# Side-chain changes in a minibinder against a soybean Fe-S metabolism protein

The starting design was a 64-residue helical minibinder directed at an Fe-S metabolism associated domain-containing protein from Glycine subgen. Soja.

Target sequence: MFYLITMTNNALLTTSSFSSAKFSLFRKPNTFTINSNILCSESKLAHKLTSLTSEFTSLTQPIDRVKRLLHYASLLPHFADNERIPANRVGGCASQVWVVAEVDERRRMRFRADSDSEISKGFCWCLVWILDGAKPEEVLSVHRDDLANINVGLGMSLKAHSRTNTWHNVLFSMQTAAKGFLL

Starting binder sequence: EPEDFSLSQLKDIFEFLFELAEENGSLTEKSIKFLKKQVGKFKDNPEVYERLIKRIDKFESKVS

Computed backbone of the complex, before any changes:
């Protein structure tokens, strides 16, 4: 049900980059306006997720996915040595993985990650690329199943304790941090 | 384009593909071809080299 929401507005304000509409708004109360606004708020994360998932789905051979993860590992930004500490360590991973999470003045998440495994670095890059810059609420909206196809397992059910499931634990760590920044 | 992997990267690739193979019961032909192409880079450590060859052979016989 909707509105009366002809007005719909808050997200329209966030699309003020769209610049001209003023907002009046109103009156086209449509579910679209509300749903669009919500989807626009999640749209950047959703597009990144869809784009990356589609890319990995198109790589039908495990070795090709591994090579792509190694490429992405090379793009992971510098991680400070003094941040490789137990407080930043992600639990449950076969390799050592560290995550640092902060929020900027606009309440957008800033993530950094590292690992002693090149393939785990690749998973870290994928998650950082999807989630960095999102609001805490958006980070929490990601379901584990939305990322299943980024996994190297190529559609097979993966065991939670394998290297191929490192991204589960990293996602959980990032979401746990995002909970700390909820209003 | 030639993909020139370091020994550290190759170690990660081998362990990852072998772990995947243990979980799935097999490796794809493309993965086996890659591992066979790269395993010679470990010849300077015969013990490691022979172990990797045996693991490749194990999973090659399981390709369906």
């Amino acid at each position: 049900m909707f509105y009366l929401i002809t007005m719909t507005n808050n997200a329209l304000l966030t699309t003020s980059s769209f610049s001209s509409a003023k907002f009046s708004l109103f009156r086209k109360p449509n579910t679209f306006t509300i749903n669009s606004n919500i989807l626009c708020s999640e749209s950047k994360l959703a597009h990144k997720l869809t784009s990356l998932t589609s890319e990995f789905t198109s790589l039908t051979q495990p070795i090709d996915r591994v090579k792509r993860l190694l490429h992405y590992a090379s793009l992971l930004p510098h991680f400070a040595d003094n941040e490789r500490i137990p407080a930043n360590r992600v639990g449950g991973c076969a390799s050592q993985v560290w995550v640092v999470a902060e929020v900027d003045e606009r309440r957008r998440m800033r993530f950094r990650a590292d690992s002693d495994s090149e393939i785990s670095k690749g998973f870290c890059w994928c998650l950082v690329w999807i989630l960095d810059g999102a609001k805490p609420e958006e980070v929490l909206s990601v379901h584990r199943d939305d990322l299943a196809n980024i996994n190297v397992g190529l559609g097979m059910s993966l065991k939670a304790h394998s290297r191929t499931n490192t991204w589960h634990n990293v996602l959980f760590s990032m979401q746990t941090a995002a909970k700390g920044f909820l209003l | 384009e030639p993909e020139d992997f370091s020994l550290s990267q190759l170690k990660d690739i081998f362990e990852f593909l072998f772990e995947l193979a243990e979980e799935n019961g097999s490796l794809t032909e493309k993965s086996i071809k890659f591992l066979k192409k790269q395993v010679g880079k470990f010849k300077d450590n015969p013990e490691v080299y022979e172990r990797l060859i045996k693991r490749i052979d194990k999973f090659e016989s399981k390709v369906s």

The binder's first helix lay across target Val66, Leu70 and Ile119 and reached toward Arg163. Its second helix rested against target Ile63, and its N-terminal loop met target Lys67. All structures and effects on binding reported here were computed, not measured.

## Variant 1: E19D and N24Y

Binder Glu19 touched target Ser162 and held Arg163 by a salt bridge and a backbone hydrogen bond; binder Asn24 touched Met156. The changes brought a predicted loss. Asp19 kept the salt bridge but lost the hydrogen bond and Ser162, perhaps through shorter reach, while Tyr24 only grazed the target's Met156 loop.

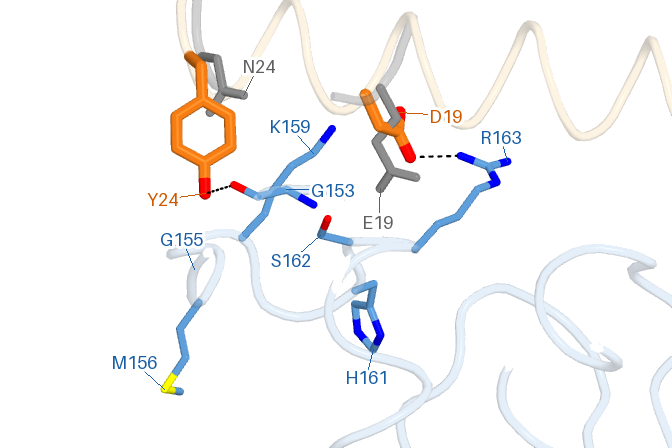
E19D and N24Y near target Met156, Ser162 and Arg163, with old side chains gray, new ones orange and target residues blue. The close-ups each come from a single predicted structure, whose polar contacts are dashed; the description keeps to bonds found in a majority of the models.

## Variant 2: F18L and F34Y

Binder Phe18 had no stable target contact, whereas Phe34 lay against target Ile63 and Lys67. The predicted loss was large. The binder could not be placed reliably, so contacts offered no explanation, although Phe18 may have supported its fold.

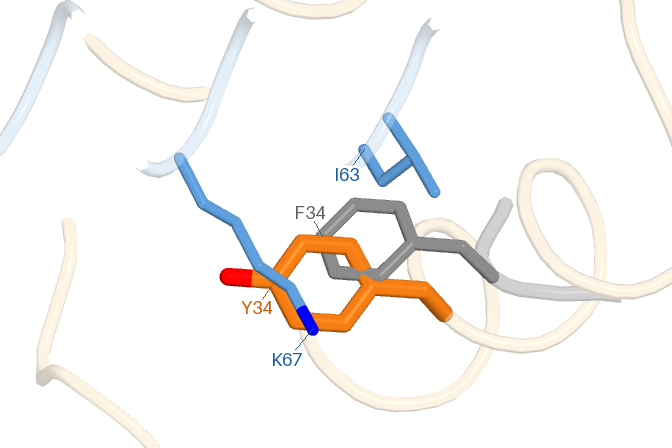
F34Y beside target Ile63 and Lys67.

## Variant 3: E3D and K30Y

Binder Glu3 formed a salt bridge with target Lys67. Binder Lys30 formed one with target Asp64 and touched Gln61 and Ile63. This pair was expected to hurt binding. Asp3 kept its bridge and Tyr30 still touched Gln61 and Ile63, leaving the broken pairing with Asp64 as the likeliest cause.

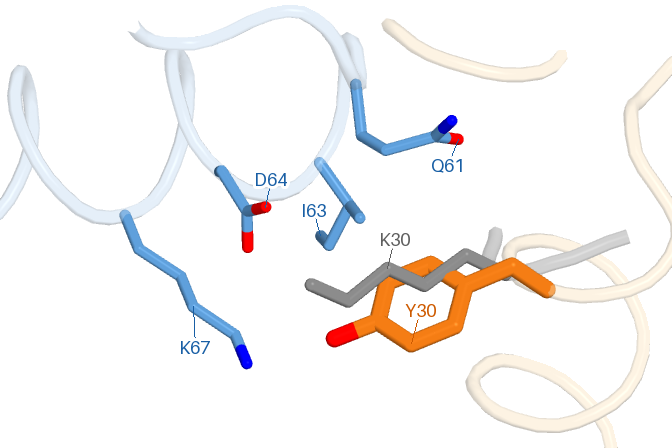
K30Y near target Gln61, Ile63 and Asp64.

## Variant 4: F5D and E19D

Binder Phe5 covered target Lys67 and Leu70, and Glu19 engaged Ser162 and Arg163. A large predicted loss followed, with no reliable binding position. Since Asp19 had caused no such collapse in variant 1, a charge beside the target's nonpolar Leu70 was the stronger suspect.

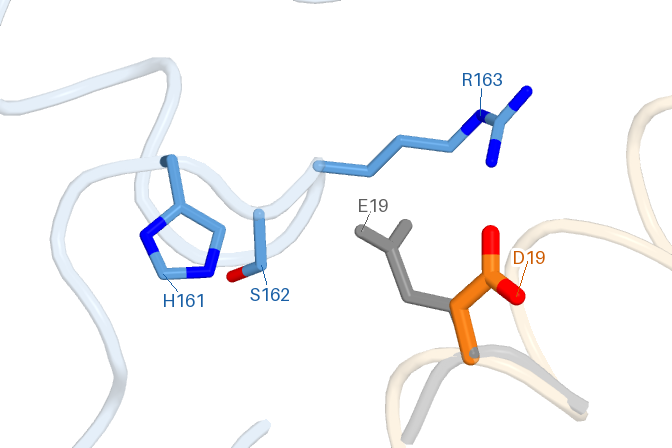
E19D near target Ser162 and Arg163, with the variant laid onto the earlier design's pose.

## Variant 5: E15I and S31M

Binder Glu15 brushed target Arg163, and Ser31 brushed Pro62 and Ile63. The changes were expected to hurt considerably. Ile15 made no lasting contact, and Met31 pressed against Pro62. Binder Phe16 lost target Thr164 and Glu19 lost its packing against Arg163, suggesting that the bulkier methionine may have displaced the first helix.

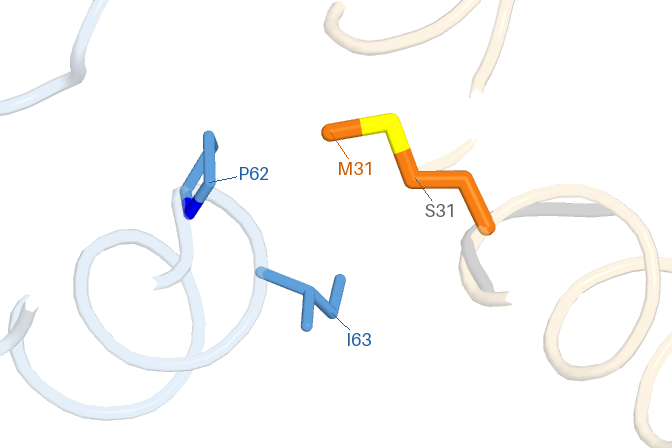
S31M beside target Pro62 and Ile63, with the old binder laid onto the new pose.

## Variant 6: E3W and E19Q

Binder Glu3 and Glu19 formed salt bridges with target Lys67 and Arg163, respectively. Replacing both produced a predicted loss. Trp3 made no stable contact, and neutral Gln19 only hydrogen-bonded to Arg163. The missing charge pairs probably outweighed a new bond from binder Asp12 to the target's Ile119 backbone.

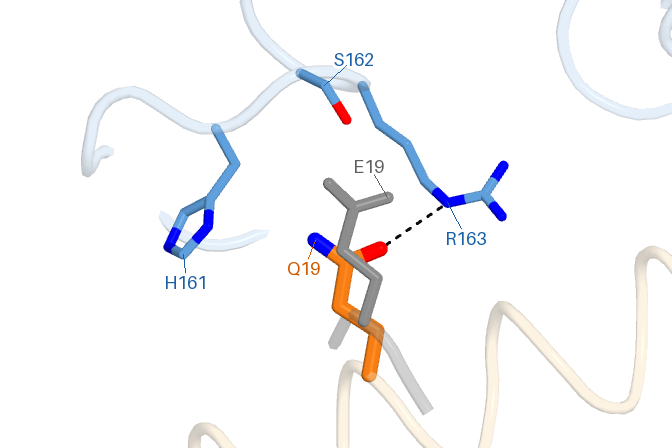
E19Q near target Ser162 and Arg163.

## Variant 7: F5L and F34Y

Binder Phe5 touched target Lys67 and Leu70, while Phe34 touched Ile63 and Lys67. The result was a predicted loss. Tyr34 preserved its contacts, but Leu5 scarcely reached Leu70, and binder Glu3 lost its bridge to Lys67. The larger ring at position 5 may have steadied the N-terminal loop.

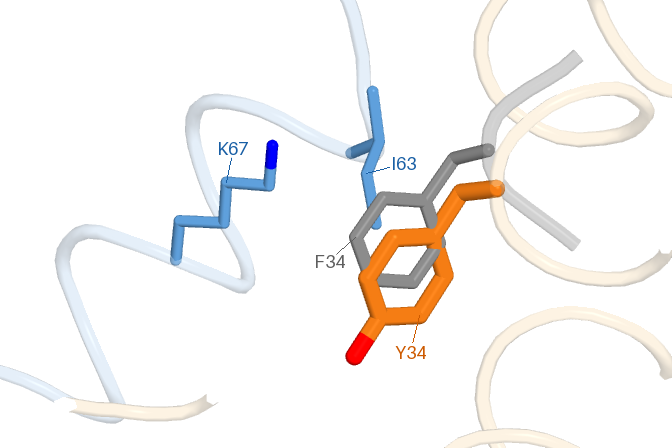
F34Y next to target Ile63 and Lys67.

## Variant 8: T28H and F34M

Binder Thr28 hydrogen-bonded to target Gln61 and touched Pro62; Phe34 spanned Ile63 and Lys67. These changes were expected to hurt. His28 retained only Pro62, Met34 retained only Ile63, and binder Ile13 lost target Val66. New contacts with target Gly153 and Ser157 apparently did not compensate.

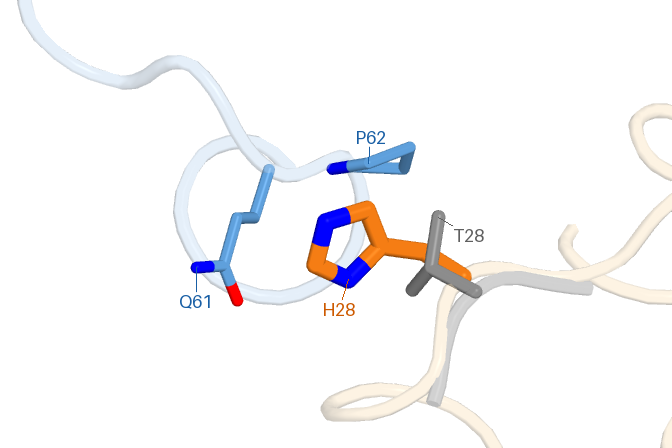
T28H beside target Gln61 and Pro62.

## Variant 9: E15T and K30L

Binder Glu15 lightly touched target Arg163, and Lys30 paired with Asp64 while contacting Gln61 and Ile63. Again there was a predicted loss. Thr15 remained marginal, and Leu30 touched only Gln61. As in variant 3, removing the positive charge opposite Asp64 was a plausible cause.

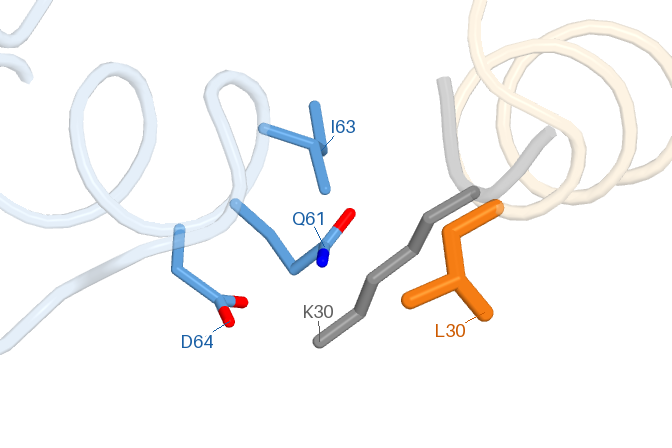
K30L near target Gln61, Ile63 and Asp64.

## Variant 10: D12E and I13L

Binder Asp12 touched target Ser117 and Ile119 and hydrogen-bonded to the Glu118 backbone; Ile13 lay against Val66 and Leu70. The pair gave a predicted gain and became the best design so far.

Leu13 kept the same partners, while Glu12 hydrogen-bonded to Ser117 and the backbones of Glu118 and Ile119. The binder shifted, and its Gln9 gained hydrogen bonds to target Ser74, Glu118 and the Leu70 backbone, although Phe16 and Glu19 lost some packing. Glutamate's extra reach probably suited the start of the target helix, where exposed backbone NH groups attract carboxylates, but neither change was tested alone.

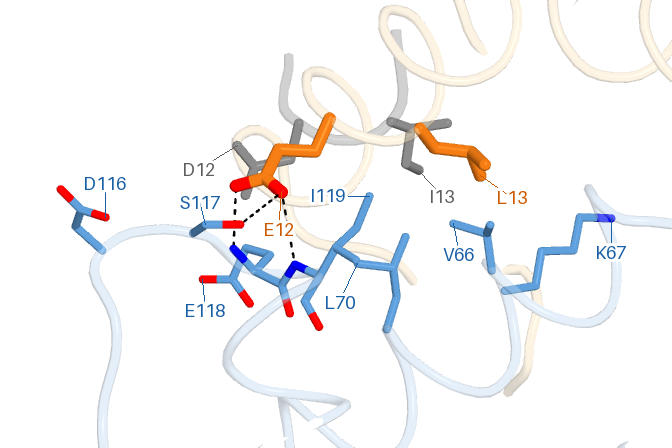
D12E and I13L near target Val66, Leu70, Ser117, Glu118 and Ile119.

## Variant 11: Q9R and F16H

Binder Gln9 now bonded to target Leu70, Ser74 and Glu118, and Phe16 nestled against Pro62, Val66 and Leu154. Against the new best design, the predicted loss was large. Arg9 formed a salt bridge with Glu118 but lost Ser74, and His16 kept only Val66. A polar ring probably suited this nonpolar patch poorly, though either change could have contributed.

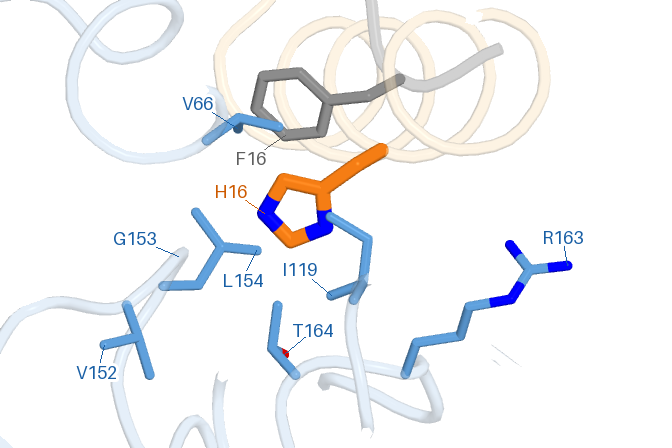
F16H near target Val66, Leu154 and Arg163.

## Variant 12: S8K and Q38N

Binder Ser8 skimmed target Glu118, and Gln38 had no stable target contact. The changes were expected to help, and both were carried forward in the best design so far. Lys8 hydrogen-bonded to the target's Asp116 backbone and lay against Glu118, while Asn38 stayed uninvolved. Binder Glu19 also gained bonds to target Ser157 and the Ala160 backbone. A long, positive side chain beside acidic residues was the likelier source of the gain.

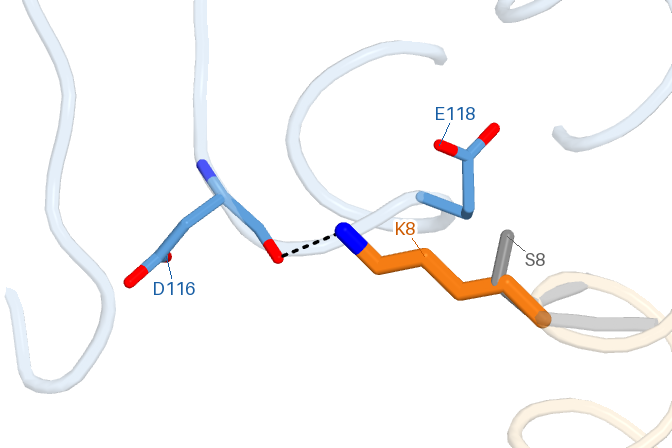
S8K beside target Asp116 and Glu118.

## Variant 13: E1S and I53V

Binder Glu1 formed a salt bridge with target Arg68, while Ile53 in the third helix had no regular target partner. Predicted binding was essentially unchanged, and the changes were not kept. Neither new residue held a contact, suggesting that the bridge at the chain's end contributed little.

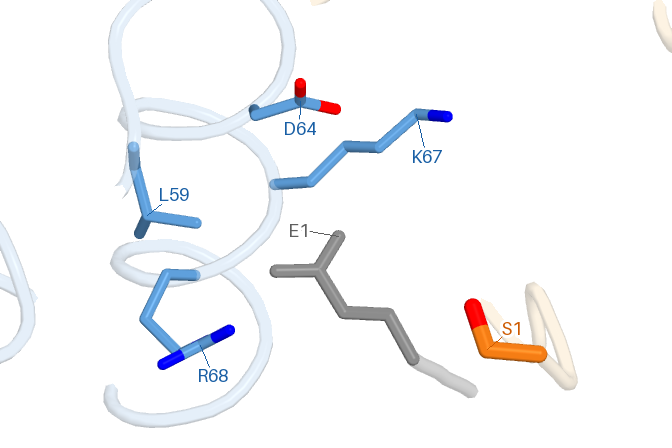
E1S near target Lys67 and Arg68.

## Variant 14: E3D and K11A

Binder Glu3 paired with target Lys67, and Lys11 made no persistent target contact. This variant was expected neither to help nor to hurt and was set aside. Asp3 maintained the bridge and Ala11 remained uninvolved, so either acid appeared adequate at position 3.

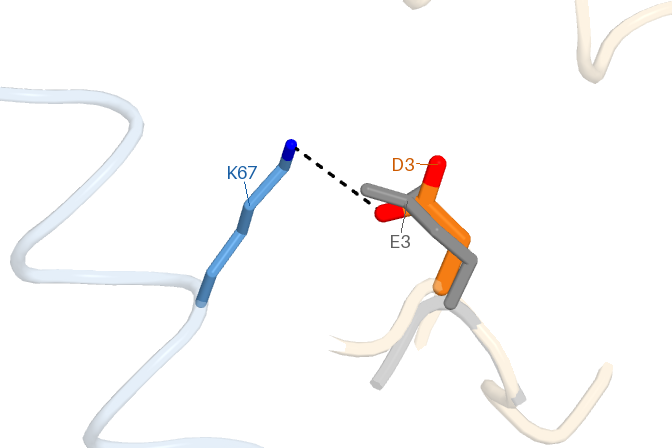
E3D beside target Lys67.

## Variant 15: F16A and E19R

Binder Phe16 contacted target Pro62, Val66 and Arg163. Glu19 bonded to target Ser157 and Ala160, touched Lys159 and paired with Arg163. The changes led to a predicted loss. Ala16 reached only Val66, and Arg19 merely brushed Leu154. Lost nonpolar bulk and a positive charge near the target's basic residues probably both mattered.

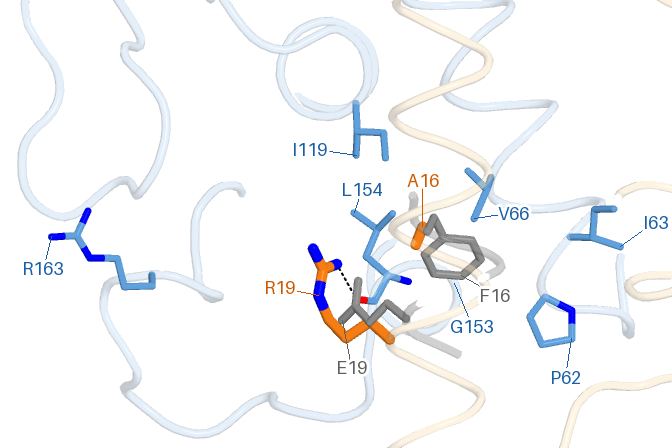
F16A and E19R near target Pro62, Val66, Leu154 and Arg163.

## The best design and what the target favors

Variant 12 was the best overall, carrying S8K, D12E, I13L and Q38N. Its modelled interface was confident, with a large predicted gain over the start.

Final binder sequence: EPEDFSLKQLKELFEFLFELAEENGSLTEKSIKFLKKNVGKFKDNPEVYERLIKRIDKFESKVS

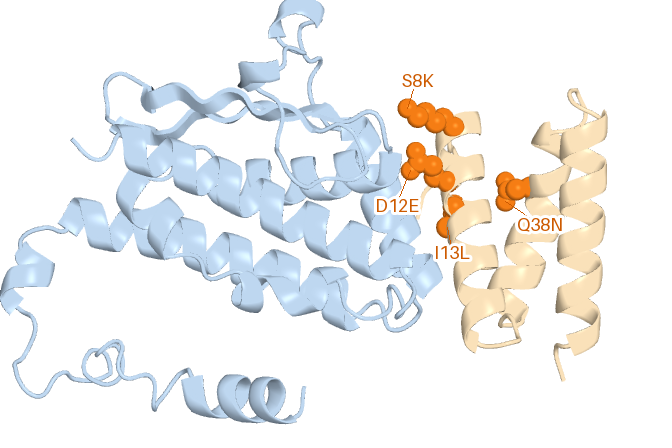
The final complex, with the target pale blue, the binder pale orange and side chains that differ from the start as orange spheres.

Because changes came in pairs, preferences at single positions remained inferences. The predictions favored nonpolar binder residues over the target's Pro62, Ile63, Val66 and Leu70: phenylalanine at 5 and 16, leucine at 13 and an aromatic ring at 34. Beside these, they favored Lys8 and Glu12 against the target's Asp116–Ile119 stretch, and Gln9 bonding to its Ser74 and Glu118.

Complementary charges completed the modelled interface, with an acid at binder position 3 facing target Lys67, glutamate at 19 facing Arg163 and lysine at 30 facing Asp64. The predictions argued against removing these charges, shortening Glu19, adding bulk at 31, or placing smaller or polar side chains at 5 and 16.